The target is the ferric uptake regulation protein from Prevotellaceae: MAREETQRAYDVLNKFLKSDNHRKTPERYAVLDAIYSMDSLFTMDALNEALNEKRFRVSRATLYNCMNLFLKLGLVVRHHLQDAIVYEAAFSAQGYVRLICRMCGRVTELKNLELEKTIGEMKISRFRKDNFTLYLYGVCGKCQSKKIR

The starting design is a 93-residue minibinder: GFKRRVQALLNTMDRFIEEYGEEYSNDDFYETMDDAEEILEAMLEGKPISEKEVKRVLYLMRQHAKEMSGSMRAKFEAIIATFEALANAYLNQ

Predicted starting complex, target first:
């Protein structure tokens, strides 16, 4: 049974493909399905391996092209961590606060219902709110207890 | 053979993007590489290719190379040269 987030992502891609671009349609759906099957932040290498496990190989060019399209459509989010670029399904990440340790690269997720409610109730003229994510960069407790140069 | 050299270029392009893809974040770049890949795949399948499309892809690849430096640029320029040689050989057969 498809997740609600996956179906929402599918609906967005369907609307785009009806209006403009049909090239590499099976690849786009396969990549999107793989992204929404990931349970955490993932690298391009991890996504590529997931596609290989499903025996749906795509070239790196195609994979990055799909990723860039999905970024533009709001289907994925890209994070620039200290040592890596990672991605996540946008509809699965909505409303999270991300705590990123700039010393060790550890990522911690918080859900803040008051913040989520405040943003949802905010009235913004001529703007549809799709999602948000808040990034806090700092030093985790473990790194704070170490002497790091 | 010719088809082996085409496949070798496809593999080289894939490794280039694996190594440098996150460093050079230009949306049009991946579209250009997809277009080059489609031309090379047509060669592997024995299908006709368009000389106009080859010239367009080469032009765009060269524009991207100008934004690169160091070993990245050198490797990409080698890819461009190999693509041009294979496409010209295929078009002239």
């Amino acid at each position: 049974m498809a997740r609600e987030e996956t179906q929402r992502a599918y609906d967005v891609l369907n609307k785009f493909l009806k209006s403009d671009n049909h090239r590499k349609t099976p690849e786009r759906y396969a990549v999107l399905d793989a992204i929404y099957s990931m349970d955490s932040l993932f690298t391009m290498d991890a996504l590529n391996e997931a596609l290989n496990e499903k025996r749906f190989r795509v070239s790196r060019a195609t994979l990055y092209n799909c990723m860039n399209l999905f970024l533009k459509l709001g289907l994925v989010v890209r994070h620039h961590l200290q040592d890596a670029i990672v991605y996540e399904a946008a509809f699965s990440a909505q409303g999270y606060v991300r705590l990123i340790c700039r010393m060790c690269g550890r990522v911690t997720e918080l859900k803040n219902l008051e913040l989520e409610k405040t943003i949802g109730e905010m009235k913004i003229s001529r703007f549809r709110k799709d999602n948000f994510t808040l990034y806090l960069y700092g030093v985790c407790g473990k790194c704070q207890s170490k002497k790091i140069r | 053979g010719f088809k082996r050299r085409v496949q070798a270029l496809l593999n080289t392009m894939d490794r280039f993007i694996e190594e440098y893809g996150e460093e050079y974040s230009n949306d049009d770049f991946y579209e250009t590489m997809d277009d080059a890949e489609e031309i090379l795949e047509a060669m592997l399948e024995g299908k006709p290719i368009s000389e106009k499309e080859v010239k367009r892809v080469l032009y765009l690849m060269r524009q991207h190379a100008k934004e690169m430096s160091g070993s990245m640029r050198a490797k990409f320029e080698a890819i461009i040269a190999t693509f041009e040689a294979l496409a010209n050989a295929y078009l002239n057969q």

The site includes the target's helical Arg60, Ala61, Tyr64, Asn65, Asn68 and Lys72, flanked by loop residues Arg23, Lys24 and Ser59 and strand residue Ile85. The binder meets it with its first two helices and their connecting loop. All structures and outcomes here are computed predictions, not measurements. Each mutant is made from, and compared with, the working design, meaning the best one so far.

Q: Rate E22I with E37H as positive, negative or null for predicted affinity.

A: Strongly negative. The binder's loop residue Glu22 hydrogen-bonds to target Tyr64 and rests against it and Ile85, while the binder's Glu37, in helix 2, hydrogen-bonds to target Ser59. The mutant has no reliable pose. Lost polar contacts may be responsible, but neither replacement can be singled out.

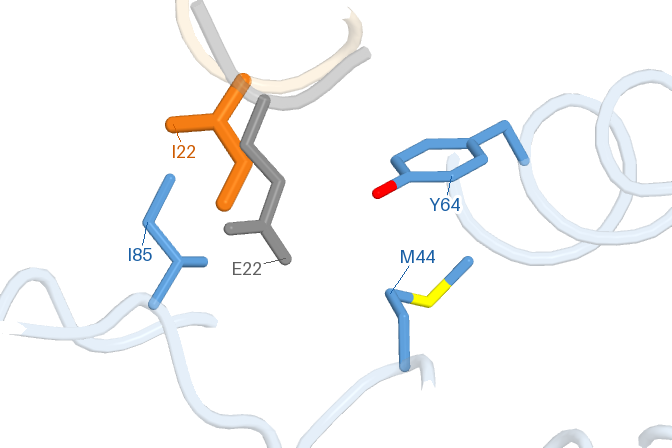
E22I is laid onto the earlier design's pose, with the old side chain gray, the new one orange, and target Met44, Tyr64 and Ile85 blue. Here and below, any dashes link polar atoms that lie close in one sampled model; only those that persist from model to model count as bonds in the text.

Q: Is D14A harmful or helpful to the modelled complex?

A: Very harmful. Binder Asp14, in helix 1, lies against target Arg60 and hydrogen-bonds to its backbone. An alanine side chain cannot make that bond, and the mutant's placement becomes uncertain, suggesting that the bond anchors the starting pose.

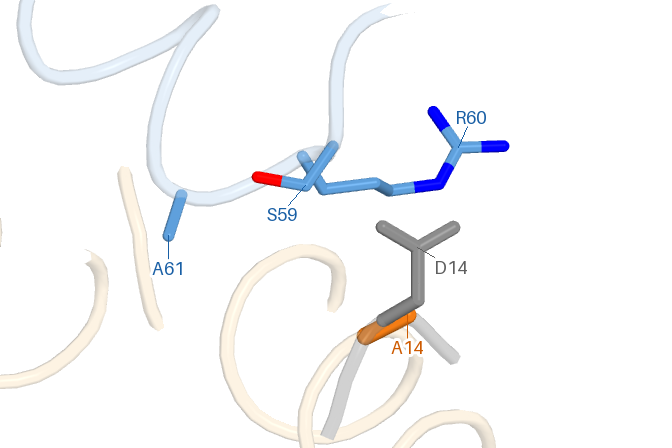
D14A is shown with target Ser59, Arg60 and Ala61.

Q: Would E18D with Y30V help or hurt the predicted interaction?

A: Hurt, badly. Binder Glu18, in helix 1, forms a salt bridge with target Arg60, although it sits near the like-charged target Asp45. Binder Tyr30, in helix 2, leans on target Tyr64. No convincing complex emerges, perhaps because one or both shorter side chains cannot reach their partners.

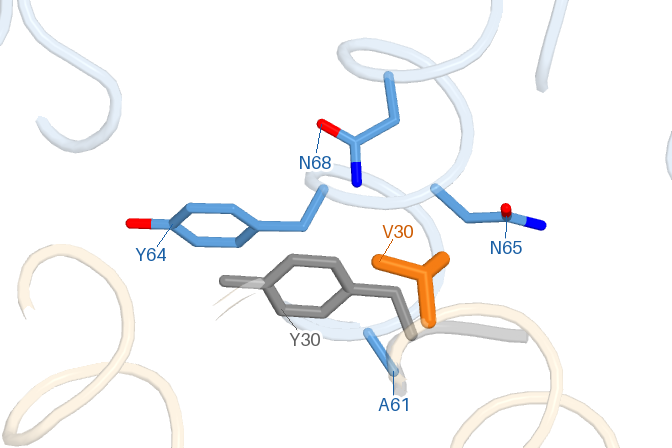
Y30V is laid onto the earlier pose beside target Ala61, Tyr64, Asn65 and Asn68.

Q: Where does E22N with E31T stand against the working design in predicted binding?

A: About level, so neither replacement is kept. Binder Asn22 retains the hydrogen bond to target Tyr64 without glutamate's packing, which suggests that a neutral polar group can serve here. Binder position 31, in helix 2, only grazes target Arg23 and Asn65 with either side chain.

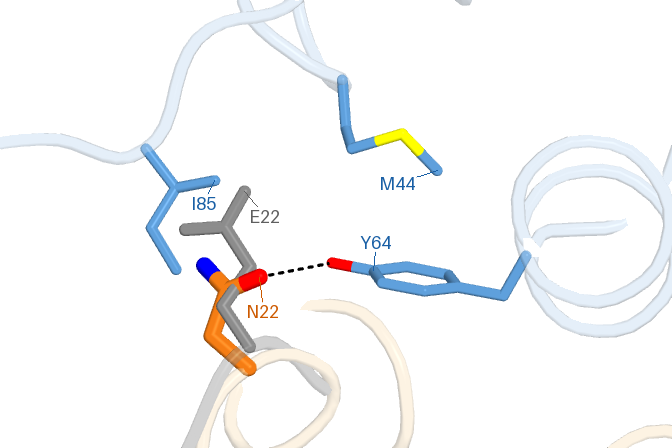
E22N is shown with target Met44, Tyr64 and Ile85.

Q: Is the binder expected to bind worse or better after I17R with Y30F?

A: Far worse. Binder Ile17, in helix 1, nestles against target Arg60, Ala61 and Tyr64. Arginine there would bring a positive charge beside Arg60, while Y30F removes a hydroxyl from the ring touching target Tyr64. Repulsion is plausible, but paired replacements and an uncertain pose leave the cause open.

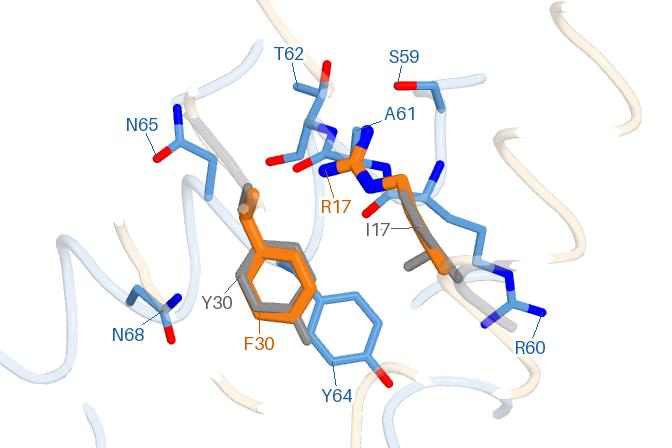
I17R and Y30F are laid onto the earlier pose near target Arg60, Ala61, Tyr64 and Asn65.

Q: Rate E31D as positive, negative or null for computed affinity.

A: Strongly negative, with no dependable pose. Binder Glu31 only brushes target Arg23 and Asn65, and aspartate keeps its charge. The contacts do not explain this result.

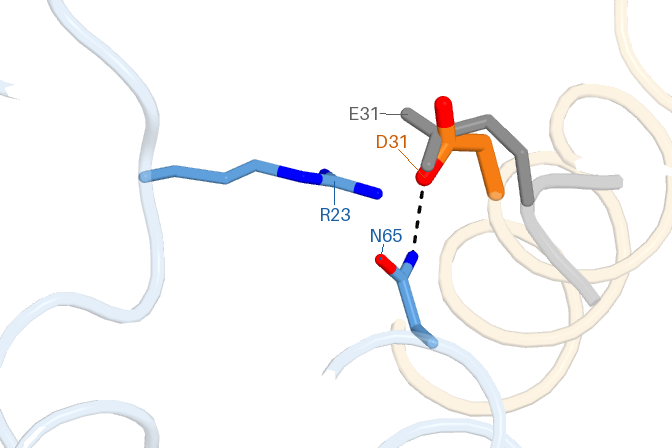
E31D is shown with target Arg23 and Asn65.

Q: Is D14A with E38N harmful or helpful to the predicted complex?

A: Very harmful. Binder Glu38, in helix 2, lies against target Arg23 and Lys24 and makes a salt bridge with Arg23 that asparagine cannot reproduce. The mutant cannot be placed reliably, but D14A alone already has that effect, so the cost of E38N is unknown.

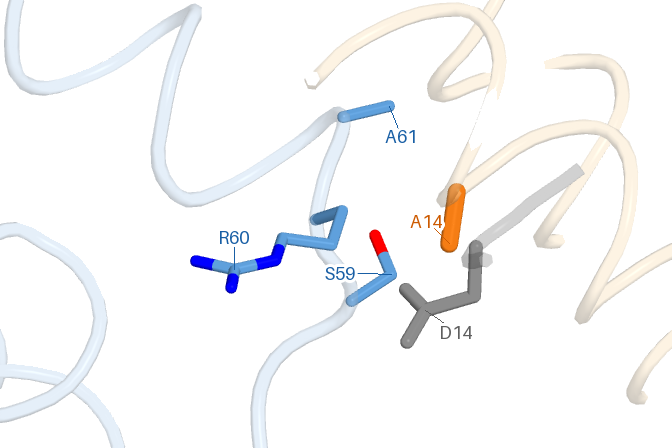
D14A appears beside target Ser59, Arg60 and Ala61.

Q: Would I17Y with S25D help or hurt the modelled interaction?

A: Help, greatly, and this becomes the working design. Binder Tyr17 meets target Arg60, Ala61 and Tyr64, as isoleucine does, but offers a broader surface. In the binder's loop, Ser25 has no steady partner, whereas Asp25 forms a salt bridge with target Lys72. Either replacement, or both, could supply the gain.

The pose also shifts. Binder Asp14 trades its bond to the backbone of target Arg60 for a salt bridge with that residue. Binder Glu18 moves away from target Asp45 and stops packing against Arg60, instead touching and hydrogen-bonding to target Tyr64.

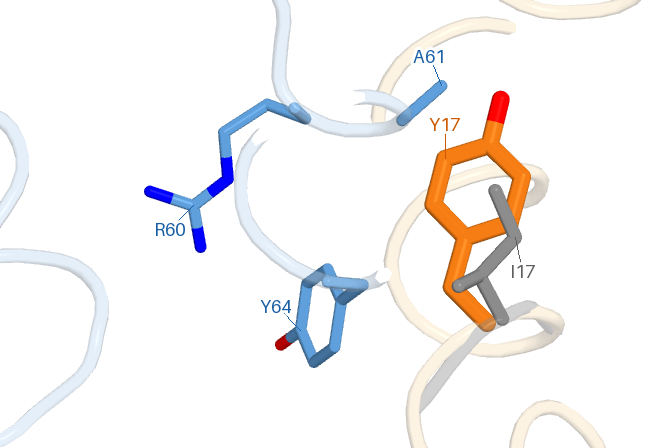
I17Y is shown with target Arg60, Ala61 and Tyr64, the old binder laid onto the new pose.

Q: Where does G21L stand against the working design in computed binding?

A: Ahead, and it is carried forward. The binder's loop residue Gly21 offers just a backbone hydrogen bond to target Asn68. Leucine settles against target Tyr64, Met67, Asn68, Leu71, Arg78 and Tyr87, probably helping by burying nonpolar surface. Among the neighbouring changes, binder Glu18 gains a hydrogen bond to target Tyr87, and binder Glu22 loses a salt bridge to target Arg78.

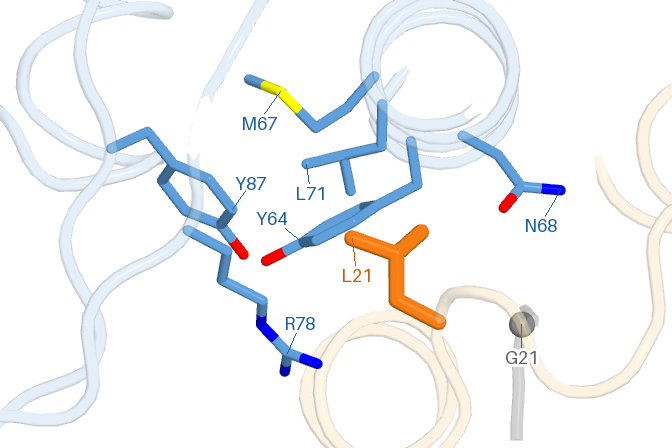
G21L is shown with target Tyr64, Met67, Asn68, Leu71, Arg78 and Tyr87.

Q: Is predicted binding worse or better after D14E with E37F?

A: Far worse, and the pose is uncertain. In the working design, Asp14 pairs with target Arg60, and the binder's Glu37 hydrogen-bonds to the backbone of target Arg60 and Ala61. D14E preserves the charge, whereas a phenylalanine ring cannot make those bonds, so chemistry points to E37F as the likelier cause.

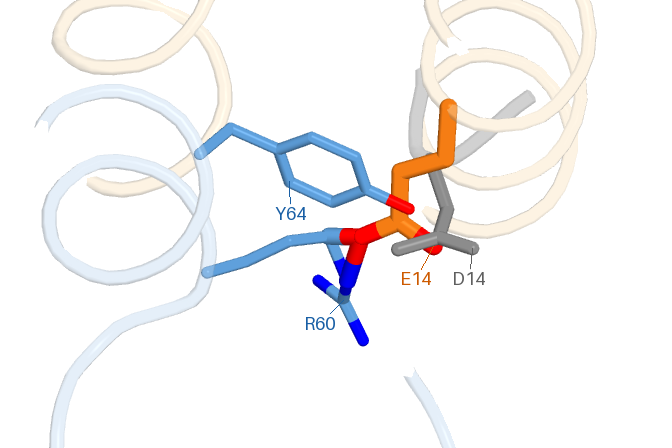
D14E is shown with target Arg60 and Tyr64.

Q: Rate D14E alone as positive, negative or null for predicted affinity.

A: Null, most likely, and it is not kept. Binder Glu14 retains the salt bridge to target Arg60, adds packing against Arg60 and Tyr64, and hydrogen-bonds to Tyr64, but remains near the negative target Asp45. The extra contacts bring no clear gain. This implicates E37F, alone or in combination, in the previous mutant's decline.

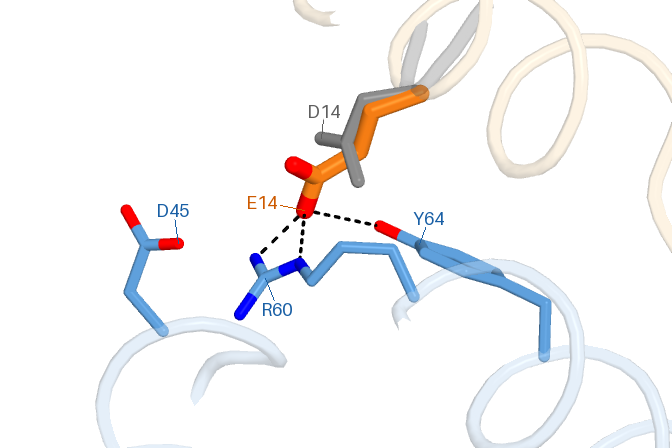
D14E is shown with target Asp45, Arg60 and Tyr64.

Q: Is L21Y harmful or helpful to the computed complex?

A: Harmful, so leucine stays. Binder Tyr21 still touches target Tyr64, Met67 and Leu71, but no longer packs against Asn68, Arg78 or Tyr87, instead hydrogen-bonding to the last two. Binder Glu18 loses its bond to target Tyr87, and binder Tyr30 its packing with target Tyr64. The larger, more polar ring may fit less snugly and disturb its neighbours.

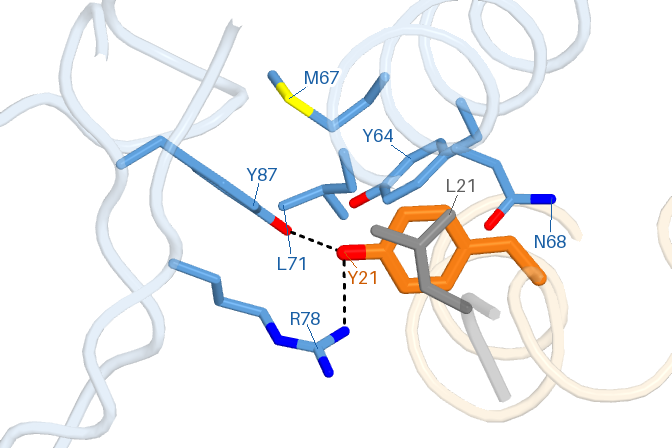
L21Y is shown with target Tyr64, Met67, Asn68, Leu71, Arg78 and Tyr87.

Q: Would Y30T help or hurt the predicted interaction?

A: Hurt, severely. Binder Tyr30 covers target Ala61, Tyr64 and Asn65, and with threonine no trustworthy pose is found. A short, branched side chain probably cannot span that surface, which also fits the earlier mutant containing Y30V.

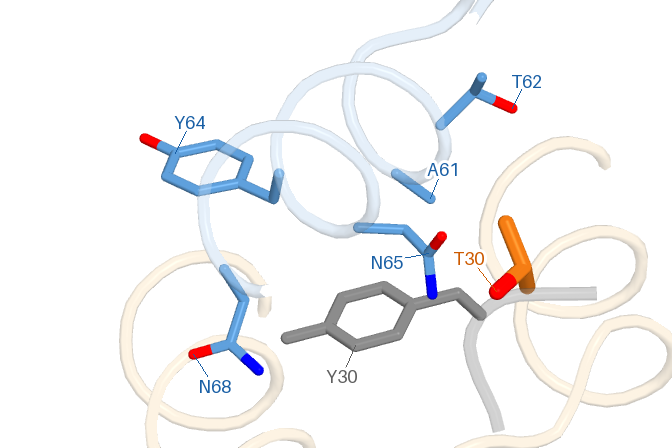
Y30T is shown with target Ala61, Thr62, Tyr64, Asn65 and Asn68.

Q: Where does D14A with E31D stand against the working design in modelled binding?

A: Ahead, and both replacements are kept. Binder Ala14 rests against target Arg60, giving up a salt bridge but also removing a negative charge near target Asp45. Binder Asp31 forms salt bridges with target Arg23 and Lys24, where glutamate reaches only Arg23. Elsewhere, binder Glu18 gains a salt bridge to target Arg78, while binder Asp34 loses one to target Lys24.

Each replacement alone is very damaging in the starting design. The shifted pose may explain the reversal, since Asp14 no longer holds the target's backbone and position 31 now engages target Arg23. Their separate contributions here are unknown.

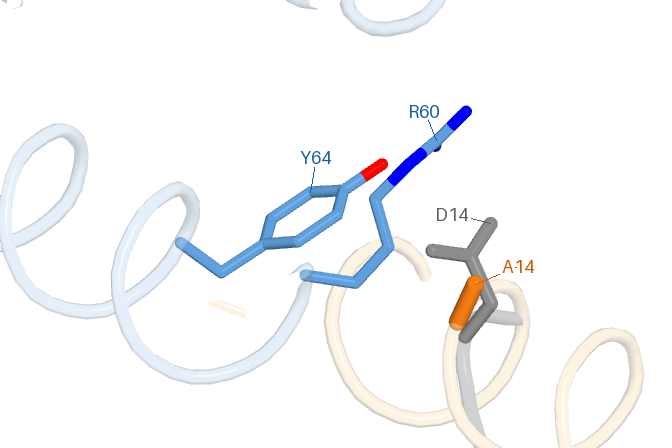
D14A is shown with target Arg60 and Tyr64.

Q: Is the binder expected to bind worse or better after E37L?

A: Far worse, with no reliable placement. Binder Glu37 lies against target Arg60 and hydrogen-bonds to the backbone of Arg60 and Ala61. Leucine could supply packing but not those bonds, so their loss is the likely cause.

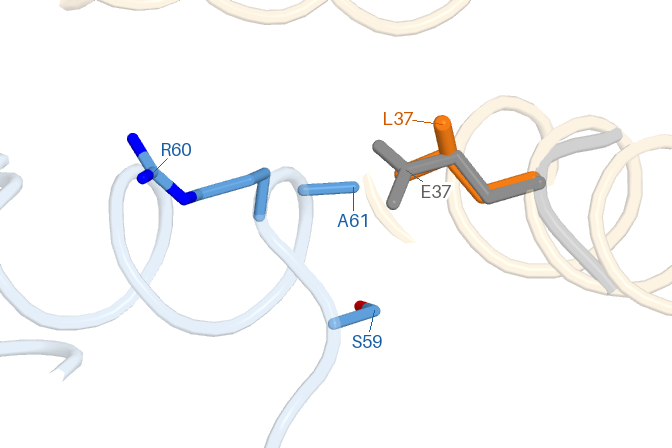
E37L is laid onto the earlier pose beside target Ser59, Arg60 and Ala61.

The best design carries D14A, I17Y, G21L, S25D and E31D, has a confidently modelled interface, and is predicted to bind far better than the start: GFKRRVQALLNTMARFYEEYLEEYDNDDFYDTMDDAEEILEAMLEGKPISEKEVKRVLYLMRQHAKEMSGSMRAKFEAIIATFEALANAYLNQ

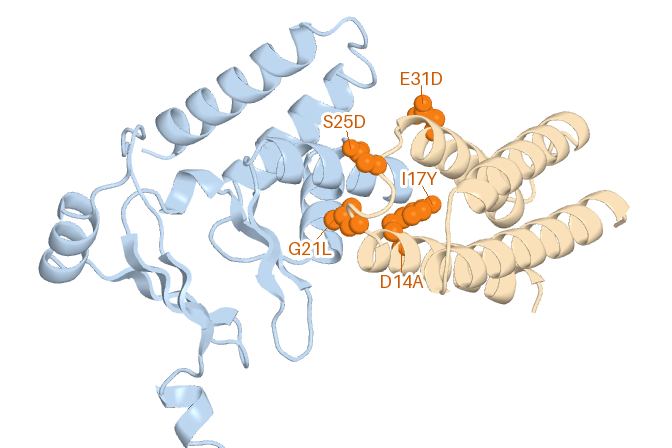
The final complex shows the target in pale blue, the binder in pale orange, and side chains that differ from the start as orange spheres.

For this target, the predictions favor a hydrophobic and aromatic centre surrounded by acidic side chains. Binder Tyr17 and Tyr30 cover the surface around target Ala61 and Tyr64, while binder Leu21 fills the patch between target Tyr64, Leu71 and Tyr87. Around them, binder Glu18 pairs with target Arg78, binder Asp25 with target Lys72, binder Asp27 with target Arg23, and binder Asp31 with target Arg23 and Lys24. Binder Glu37 holds the target's backbone at Arg60 and Ala61. The support for Tyr17 and Asp25 is joint, as is that for Ala14 and Asp31, which are favored only in the later design.

The predictions argue against a short, branched residue at binder position 30, a nonpolar one at 37, glycine or tyrosine in place of Leu21 and, less certainly, a positive charge at 17.